# Replacements in an antibody Fv modelled against a gamma-glutamylcyclotransferase family protein

The starting design is an antibody Fv that sits on the strands and an adjoining loop of its target, a gamma-glutamylcyclotransferase family protein from Bacillaceae.

Target sequence: MHKVFVYGTLRKGGTNEHYLKGASCISNQCWTFGELHDTGFGYPAIKQHPSFKVFGEIYEIDDEQLKLVDELEDYEEGRENNLYDRIKMTVYTNEGEEEVFVYLGRNQLFEKSCLVESGDWLKYLLGE

Starting design: VH: QVQLVQSGAEVKKPGASVKVSCKASGYTFTNSYIHWVRQAPGQGLEYMGWINRLTGYANYAQKFQGRVTMTRDTSISTVYMEVRRLRSDDTAVYYCATGPYGIEVWGQGTLVTVSS VL: DIVMTQSPSSLSASVGDRVTITCRASQNIRRWLHWYQHEPGKAPKLLIYAADNLEGGVTSRFSGSGSGTDFTLTISTLQPEDFATYYCLQANYESLTFGGGTKVDIK

A model of the two together, with the target as the first chain:
Amino acid sequence: MHKVFVYGTLRKGGTNEHYLKGASCISNQCWTFGELHDTGFGYPAIKQHPSFKVFGEIYEIDDEQLKLVDELEDYEEGRENNLYDRIKMTVYTNEGEEEVFVYLGRNQLFEKSCLVESGDWLKYLLGE
Amino acid sequence: QVQLVQSGAEVKKPGASVKVSCKASGYTFTNSYIHWVRQAPGQGLEYMGWINRLTGYANYAQKFQGRVTMTRDTSISTVYMEVRRLRSDDTAVYYCATGPYGIEVWGQGTLVTVSS
Amino acid sequence: DIVMTQSPSSLSASVGDRVTITCRASQNIRRWLHWYQHEPGKAPKLLIYAADNLEGGVTSRFSGSGSGTDFTLTISTLQPEDFATYYCLQANYESLTFGGGTKVDIK
């Protein structure tokens, strides 16, 4: 079983939430440090930044679900041209902190991106 | 609470390199980013860059790009900052720092003296 | 990297004085500016984060204001323990930048 932090289309209410159907939600109010960007392609990406918060949810998923999420994020271990990289990062919850998988955007996703100041993708889509 | 412990003072000759360590211990609500800041005698604080200790990704201030390398060893919760091709004006106290709101928790500092 | 211009570089003041220190950023940094107090031989101490938020345990004599490019730290009634050097730090961009510092000395 793997813990994954989701902050965009995979969140509850997001366009890809069905990828996590049946998975246990460990936390629905959590965050990691980073800068959230609207890529302009209909989905967000986290750019590493020490100062800002990106809000999301933690799910516990099995190896098969992880493989499907990797495919969605265009991530393959060892591949040089991934869209995202899957890396462990610290995520903060009401219960404390955990090191969980996070999908970080690679540089090409930020070339024409814009900052999501709130750090919250679903609020951003609602015009907040 | 987070505590940052740095390696001891060093004396180096011009042209040498120095590698300062910073070990993190104790945890409550701290991020994975470790900042490096220095202060030369009689000068202000100078930001050097940061490393994300979990990803290994680092960002360097423009002045230090190409001369400074930050690395980590996750097995011992330690980050390193190396300055190469030392000059006399690299004499300074070097600090590592972290915190949930900006740079809040500081190591004790490491004096690096560069003299002929 | 952006430039943080801090003014004045030094000032002399008496206990009880109101002290104002400014920082100007070369680019918009929104509200992501922090203020630090630094005494020789000690680690810097965070006073104000994100322009106007007082750090826990810091006396309310300190306050911050501003957004965008112009920021101010104010000490309402200077006390003996406030004679130190003060720095602003921008944290909006990936490479953070300190201002040049303001030394506050006894008049």
């Amino acid at each position: 079983m793997h813990k994954v932090f989701v902050y965009g289309t995979l969140r509850k209410g997001g366009t890809n939430e069905h990828y996590l159907k049946g998975a246990s939600c460990i936390s629905n109010q959590c965050w990691t440090f980073g800068e959230l960007h609207d890529t302009g392609f209909g989905y967000p990406a986290i750019k590493q930044h020490p100062s800002f918060k990106v809000f999301g949810e933690i799910y516990e998923i099995d190896d098969e679900q992880l493989k499907l999420v990797d495919e969605l994020e265009d991530y393959e271990e060892g591949r040089e041209n991934n869209l995202y990289d899957r890396i462990k990062m610290t995520v903060y919850t009401n219960e404390g902190e955990e090191e969980v998988f996070v999908y970080l955007g690679r540089n090409q996703l930020f070339e024409k991106s814009c900052l999501v100041e709130s750090g919250d993708w679903l609020k951003y889509l609602l015009g907040e | 609470q987070v505590q940052l412990v740095q390696s001891g003072a060093e004396v180096k000759k011009p042209g040498a390199s120095v590698k300062v360590s910073c070990k993190a211990s104790g945890y409550t609500f701290t991020n994975s980013y470790i900042h490096w800041v220095r202060q030369a005698p009689g000068q202000g604080l100078e930001y050097m860059g940061w490393i994300n200790r979990l990803t290994g990704y680092a960002n360097y201030a423009q002045k230090f790009q190409g001369r400074v390398t930050m690395t980590r060893d996750t097995s011992i919760s330690t980050v390193y900052m190396e300055v190469r091709r030392l000059r006399s004006d690299d004499t300074a106290v070097y600090y590592c720092a972290t915190g949930p709101y900006g740079i809040e928790v500081w190591g004790q500092g490491t004096l690096v003296t560069v003299s002929s | 990297d952006i430039v943080m211009t801090q003014s004045p570089s030094s000032l002399s003041a008496s206990v009880g004085d109101r002290v104002t220190i400014t920082c100007r950023a070369s680019q918009n940094i929104r509200r992501w500016l922090h203020w630090y107090q630094h005494e020789p031989g000690k680690a810097p101490k965070l006073l104000i984060y994100a322009a106007d938020n007082l750090e826990g345990g810091v006396t309310s004599r300190f306050s911050g204001s501003g957004s965008g490019t112009d920021f101010t730290l104010t000490i309402s009634t200077l006390q003996p323990e406030d004679f130190a050097t003060y720095y602003c730090l921008q944290a909006n961009y990936e490479s953070l930048t300190f201002g040049g510092g303001t030394k506050v000395d006894i008049k």

H: and L: mark the binder's heavy and light chains, each numbered sequentially, and unprefixed residues belong to the target. All structures and all reported gains, losses and neutral effects are computed estimates, not measurements.

H:Y33, H:H35 and H:W50 gather around P50 in the target loop, while H:N52 and H:T55 hydrogen-bond to Q48. H:N31 rests against F33, and H:L54 lies on M89, T90 and E99. The CDR-L3 backbone hydrogen-bonds to H49 and S51, L:W32 meets F52, and salt bridges join L:E94 to K47 and L:R30 to E117. Each step is made on, and compared with, the best design so far, called the template.

## 1. H:S32R

Bearing the H:S32R replacement, the binder is predicted to bind much less strongly. The CDR-H1 serine only grazes T90 and Y92, and the arginine variant cannot be placed reliably on the target. A long, charged side chain may not fit here. The template keeps serine.

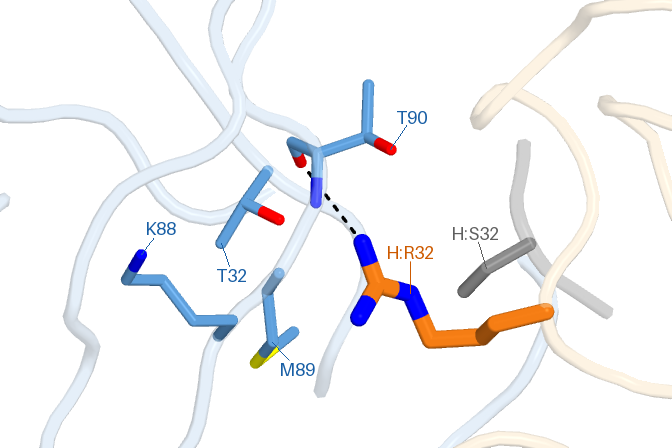
H:S32R near T32, K88, M89 and T90, with the old side chain gray, the new one orange and target residues blue. Here and below, any dashes link polar atoms that lie close in one sampled model; the text counts only contacts that most of the models share.

## 2. H:Y27L

The H:Y27L variant shows essentially unchanged predicted binding. Neither tyrosine nor leucine makes lasting contact with the target from this CDR-H1 position, which plausibly explains the indifference. Elsewhere, L:R30 comes to rest against F52. The replacement is not retained.

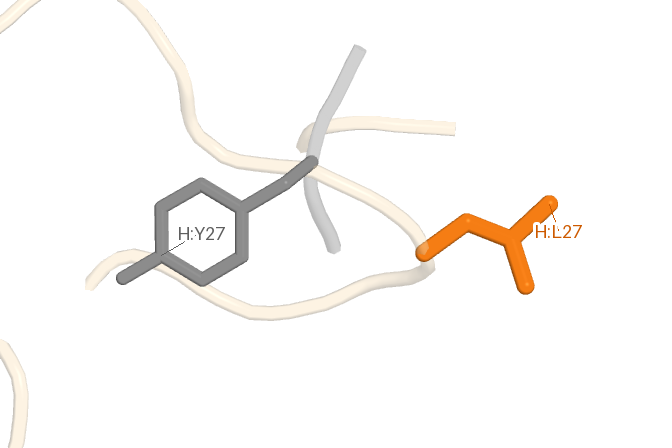
H:Y27L, with the old binder laid onto the new pose and no target residue close enough to draw.

## 3. H:T30I

For H:T30I, the computed verdict is neutral. Threonine in this CDR-H1 position brushes T90, Y92 and E97, whereas isoleucine hydrogen-bonds to T90 through its backbone, an interaction that needs no particular side chain. The template stands.

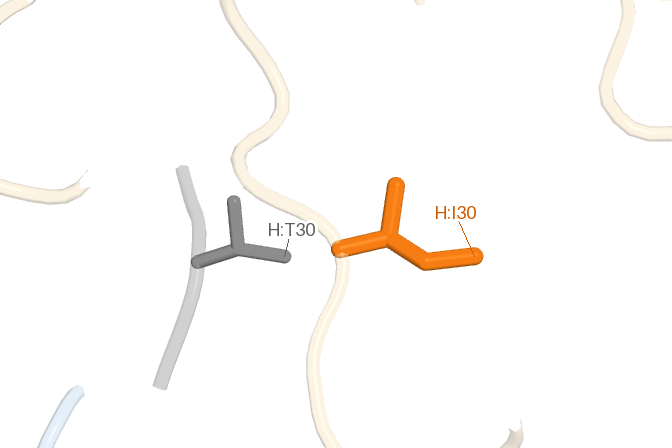
H:T30I, with the old binder laid onto the new pose and no target residue within drawing range.

## 4. H:Y27P+L:E94M

With H:Y27P+L:E94M, the binder is expected to bind less strongly. Methionine cannot reproduce the salt bridge from L:E94 to K47, and proline may distort CDR-H1 even from a position off the interface. No dependable pose emerges, and either replacement could be responsible. Both are discarded.

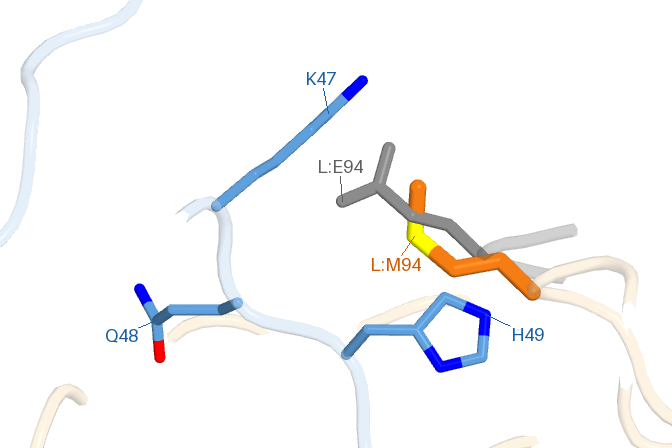
L:E94M beside K47, Q48 and H49.

## 5. H:W50M

The H:W50M variant shows sharply reduced predicted binding. The CDR-H2 tryptophan lies against Q48 and P50, and with methionine the binding geometry becomes uncertain. Broad aromatic rings stack well on proline, so a flexible, narrower chain is probably a poor substitute. Tryptophan stays.

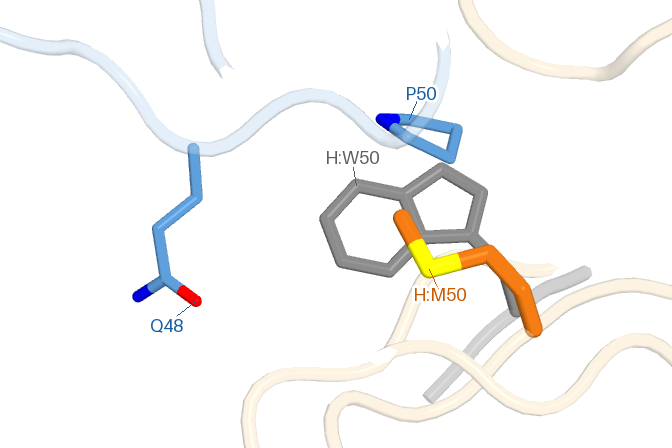
H:W50M next to Q48 and P50.

## 6. H:W50H+L:Y93F

For H:W50H+L:Y93F, the computed verdict is strongly unfavorable, and the complex has no well-defined arrangement. Histidine offers Q48 and P50 a smaller, more polar ring, while phenylalanine could in principle keep the backbone hydrogen bond from L:Y93 to H49. Together with step 5, this suggests a need for the full tryptophan ring system, although the pair does not isolate that effect. Neither is kept.

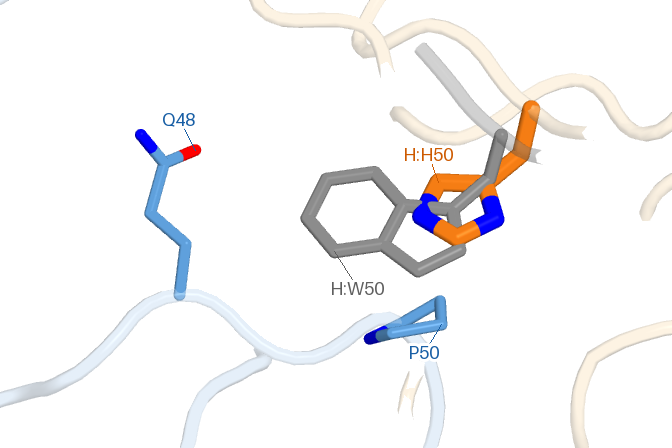
H:W50H next to Q48 and P50.

## 7. H:T30F

Carrying H:T30F, the binder is predicted to bind about as strongly as the template. The light touch of threonine on T90, Y92 and E97 gives way to a backbone hydrogen bond to Y92. Like isoleucine, the larger side chain finds no steady packing partner, and it is not adopted.

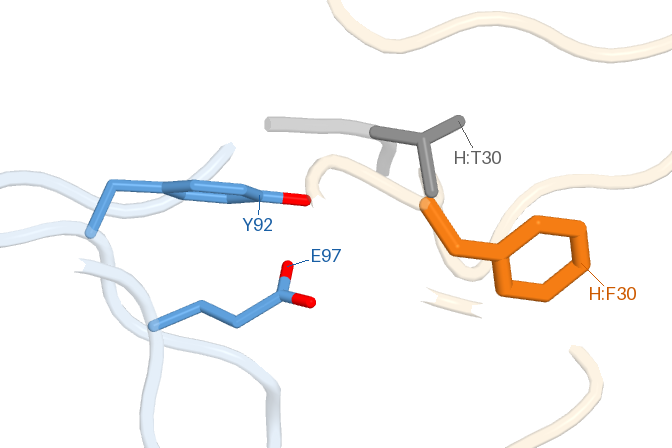
H:T30F near Y92 and E97.

## 8. H:T30M+H:P100A

The H:T30M+H:P100A variant shows reduced predicted binding. Both original residues are marginal to the interface, with the CDR-H3 proline just reaching F33, yet the variant lacks a reliable pose. The contacts do not explain this. Since H:T30 tolerates other hydrophobic replacements, a loosened CDR-H3 is a possible but unproven cause. The template is unchanged.

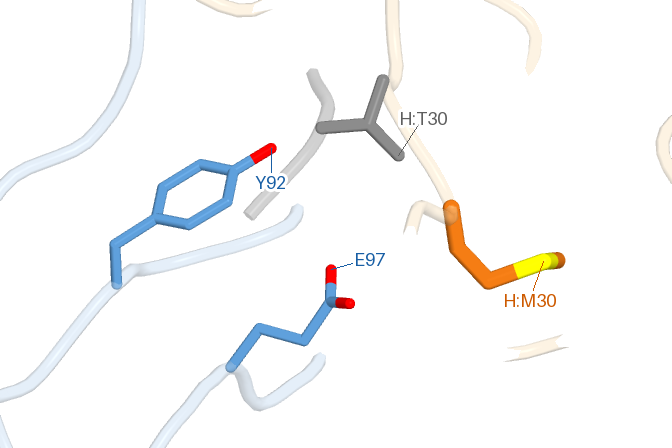
H:T30M near Y92 and E97, with the variant laid onto the earlier design's pose.

## 9. H:N31M

For H:N31M, the modelled effect on binding is neutral. Asparagine rests on F33, while methionine instead lies against Y92 and hydrogen-bonds to T90 through its backbone. H:T30 gains contact with E99 and H:S32 hydrogen-bonds to T90, but the salt bridge between L:E94 and K47 disappears. Gains and losses may cancel, and asparagine remains.

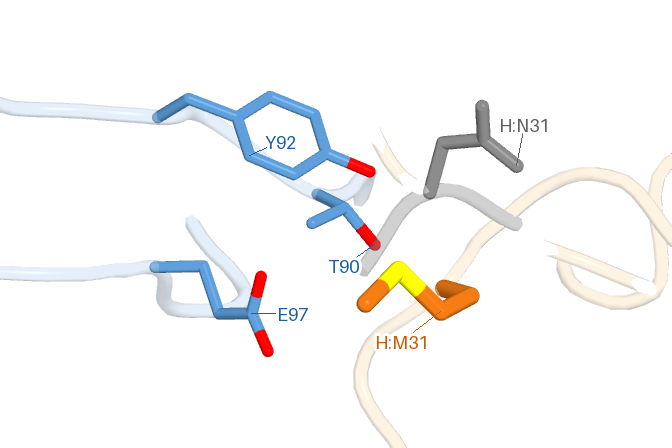
H:N31M near T90, Y92 and E97, with the old binder laid onto the new pose.

## 10. H:Y33W+L:E94G

With H:Y33W+L:E94G, the binder is expected to bind far less strongly. H:Y33 nestles among F33, H49 and P50 and hydrogen-bonds to the H49 backbone; tryptophan is bulkier and lacks its hydroxyl. Glycine also removes the charge facing K47. The variant cannot be positioned with confidence, and the two effects are inseparable. Neither replacement goes forward.

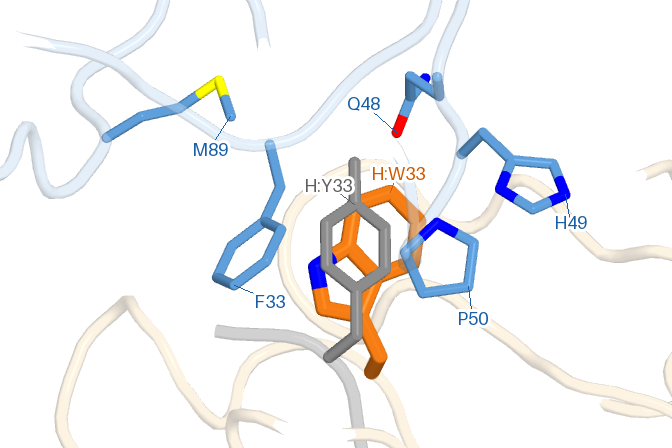
H:Y33W among F33, Q48, H49, P50 and M89.

## 11. L:W32L

The L:W32L variant shows little change in predicted binding. Leucine covers F52 as the CDR-L1 tryptophan does, suggesting that a nonaromatic hydrophobic group suffices. L:R30 also reaches F52, and L:E94 trades its K47 salt bridge for packing and a backbone hydrogen bond with H49. The template retains tryptophan.

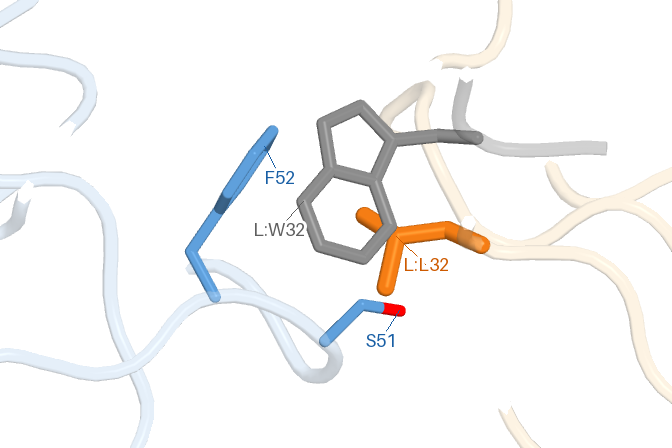
L:W32L beside S51 and F52.

## 12. H:L54Q

For H:L54Q, the computed verdict is strongly favorable. Leucine in CDR-H2 presents only a hydrocarbon surface to M89, T90 and E99. Glutamine preserves the packing on M89 and adds hydrogen bonds to E99 and to both the side chain and backbone of T90. The gain probably comes from matching an amide to this largely polar patch. This variant becomes the template.

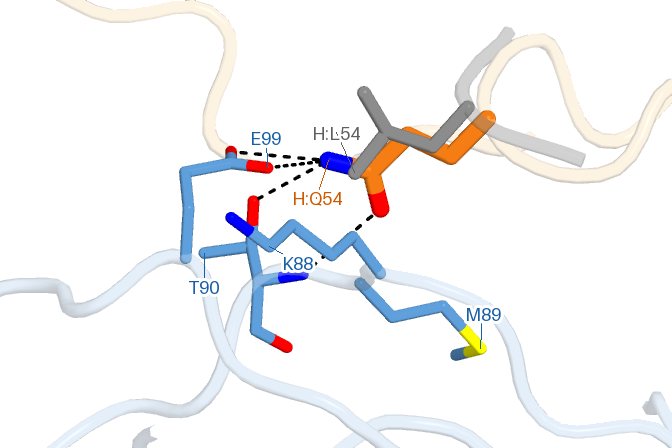
H:L54Q among K88, M89, T90 and E99.

## 13. H:T55L+L:R30G

Bearing H:T55L+L:R30G, the binder is predicted to bind much less strongly. H:T55 hydrogen-bonds to Q48 and fits against Q48, I87 and M89, where leucine would add bulk and remove the hydroxyl. Glycine eliminates the salt bridge from L:R30 to E117. Without a trustworthy pose, the loss cannot be assigned to either, and the template stays as it is.

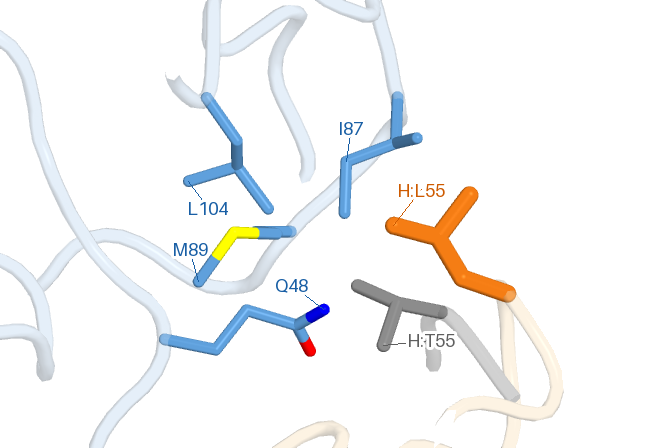
H:T55L among Q48, I87, M89 and L104.

## 14. L:Y93A+L:E94D

The L:Y93A+L:E94D variant shows improved predicted binding. In the current template L:Y93 only skims H49, whereas alanine makes a backbone hydrogen bond to it. Aspartate keeps the K47 salt bridge, though it lies near the like-charged E35, and L:R30 loses its pairing with E117. Smaller side chains may let CDR-L3 settle better against the target loop, but neither replacement can be credited alone. Both enter the template.

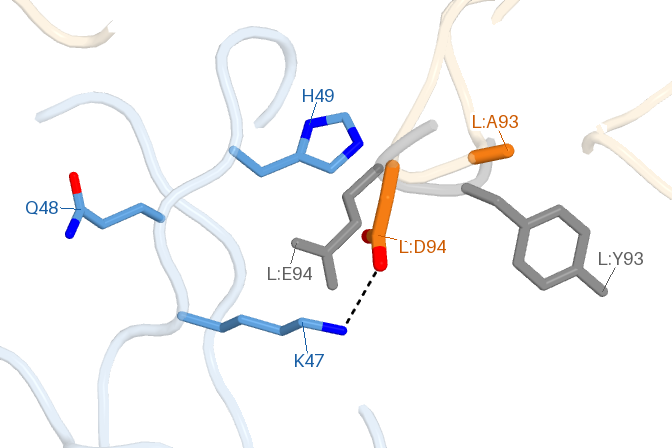
L:E94D and L:Y93A beside K47, Q48 and H49.

## 15. H:T55S

For H:T55S, the computed verdict is favorable. Serine keeps the hydrogen bond to Q48 and the contact with I87, while giving up threonine's packing on Q48 and M89. Elsewhere, H:F29 settles against Y92 and E97, H:W50 reaches H49, and H:T30 loses a backbone hydrogen bond to Y92 present in the template. Dropping the methyl group may ease a tight fit while preserving the hydroxyl, a reading consistent with step 13. The replacement is carried forward.

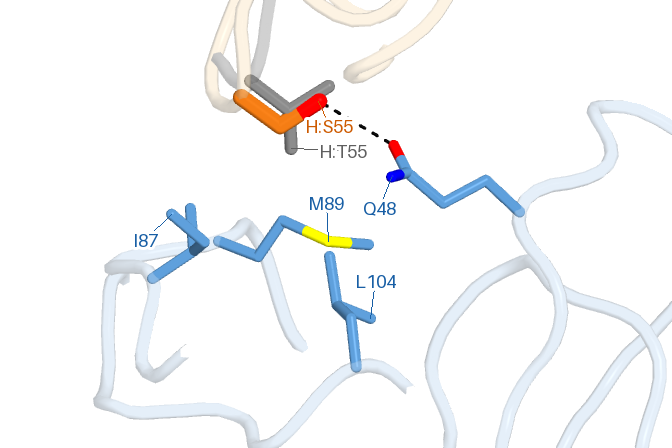
H:T55S among Q48, I87, M89 and L104.

## Final design and target preferences

The best design is H:L54Q+H:T55S+L:Y93A+L:E94D. It has a confidently modelled interface and is predicted to bind far better than the starting design.

Final design: VH: QVQLVQSGAEVKKPGASVKVSCKASGYTFTNSYIHWVRQAPGQGLEYMGWINRQSGYANYAQKFQGRVTMTRDTSISTVYMEVRRLRSDDTAVYYCATGPYGIEVWGQGTLVTVSS VL: DIVMTQSPSSLSASVGDRVTITCRASQNIRRWLHWYQHEPGKAPKLLIYAADNLEGGVTSRFSGSGSGTDFTLTISTLQPEDFATYYCLQANADSLTFGGGTKVDIK

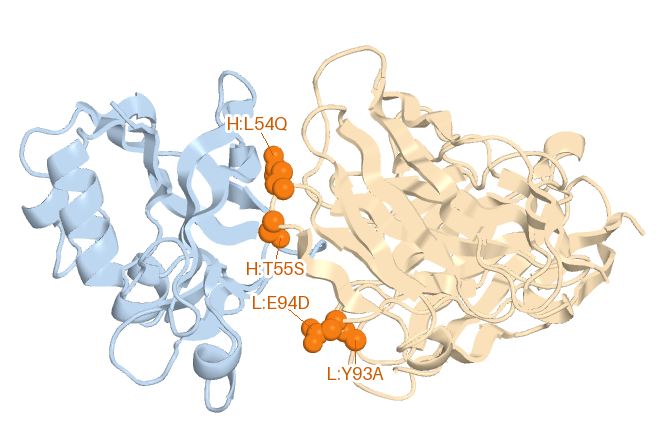
The whole final complex, with the target pale blue, the binder pale orange and side chains that differ from the start as orange spheres.

The predictions favor an aromatic cradle for the target's Q48, H49 and P50, built from H:Y33 and H:W50 with support from H:H35 and H:Y57. They favor a hydrogen-bonding amide, H:Q54, opposite T90 and E99, and a small hydroxyl residue, H:S55, alongside H:N52 at Q48. In CDR-L3, they favor backbone hydrogen bonds to H49 and S51, with the compact L:A93 and acidic L:D94 taken as a pair. F52 accepts either tryptophan or leucine from the L:W32 position. Each starting salt bridge can disappear without a net predicted penalty, so neither appears indispensable.

The models offer no gain from the hydrophobic replacements tried singly at H:Y27, H:T30 and H:N31. They argue most directly against arginine in place of H:S32 and against giving up H:W50. Enlarging H:Y33 or H:T55, introducing proline at H:Y27, removing H:P100 and stripping the charge from L:E94 or L:R30 also warrant caution, although these are disfavored only as parts of paired replacements.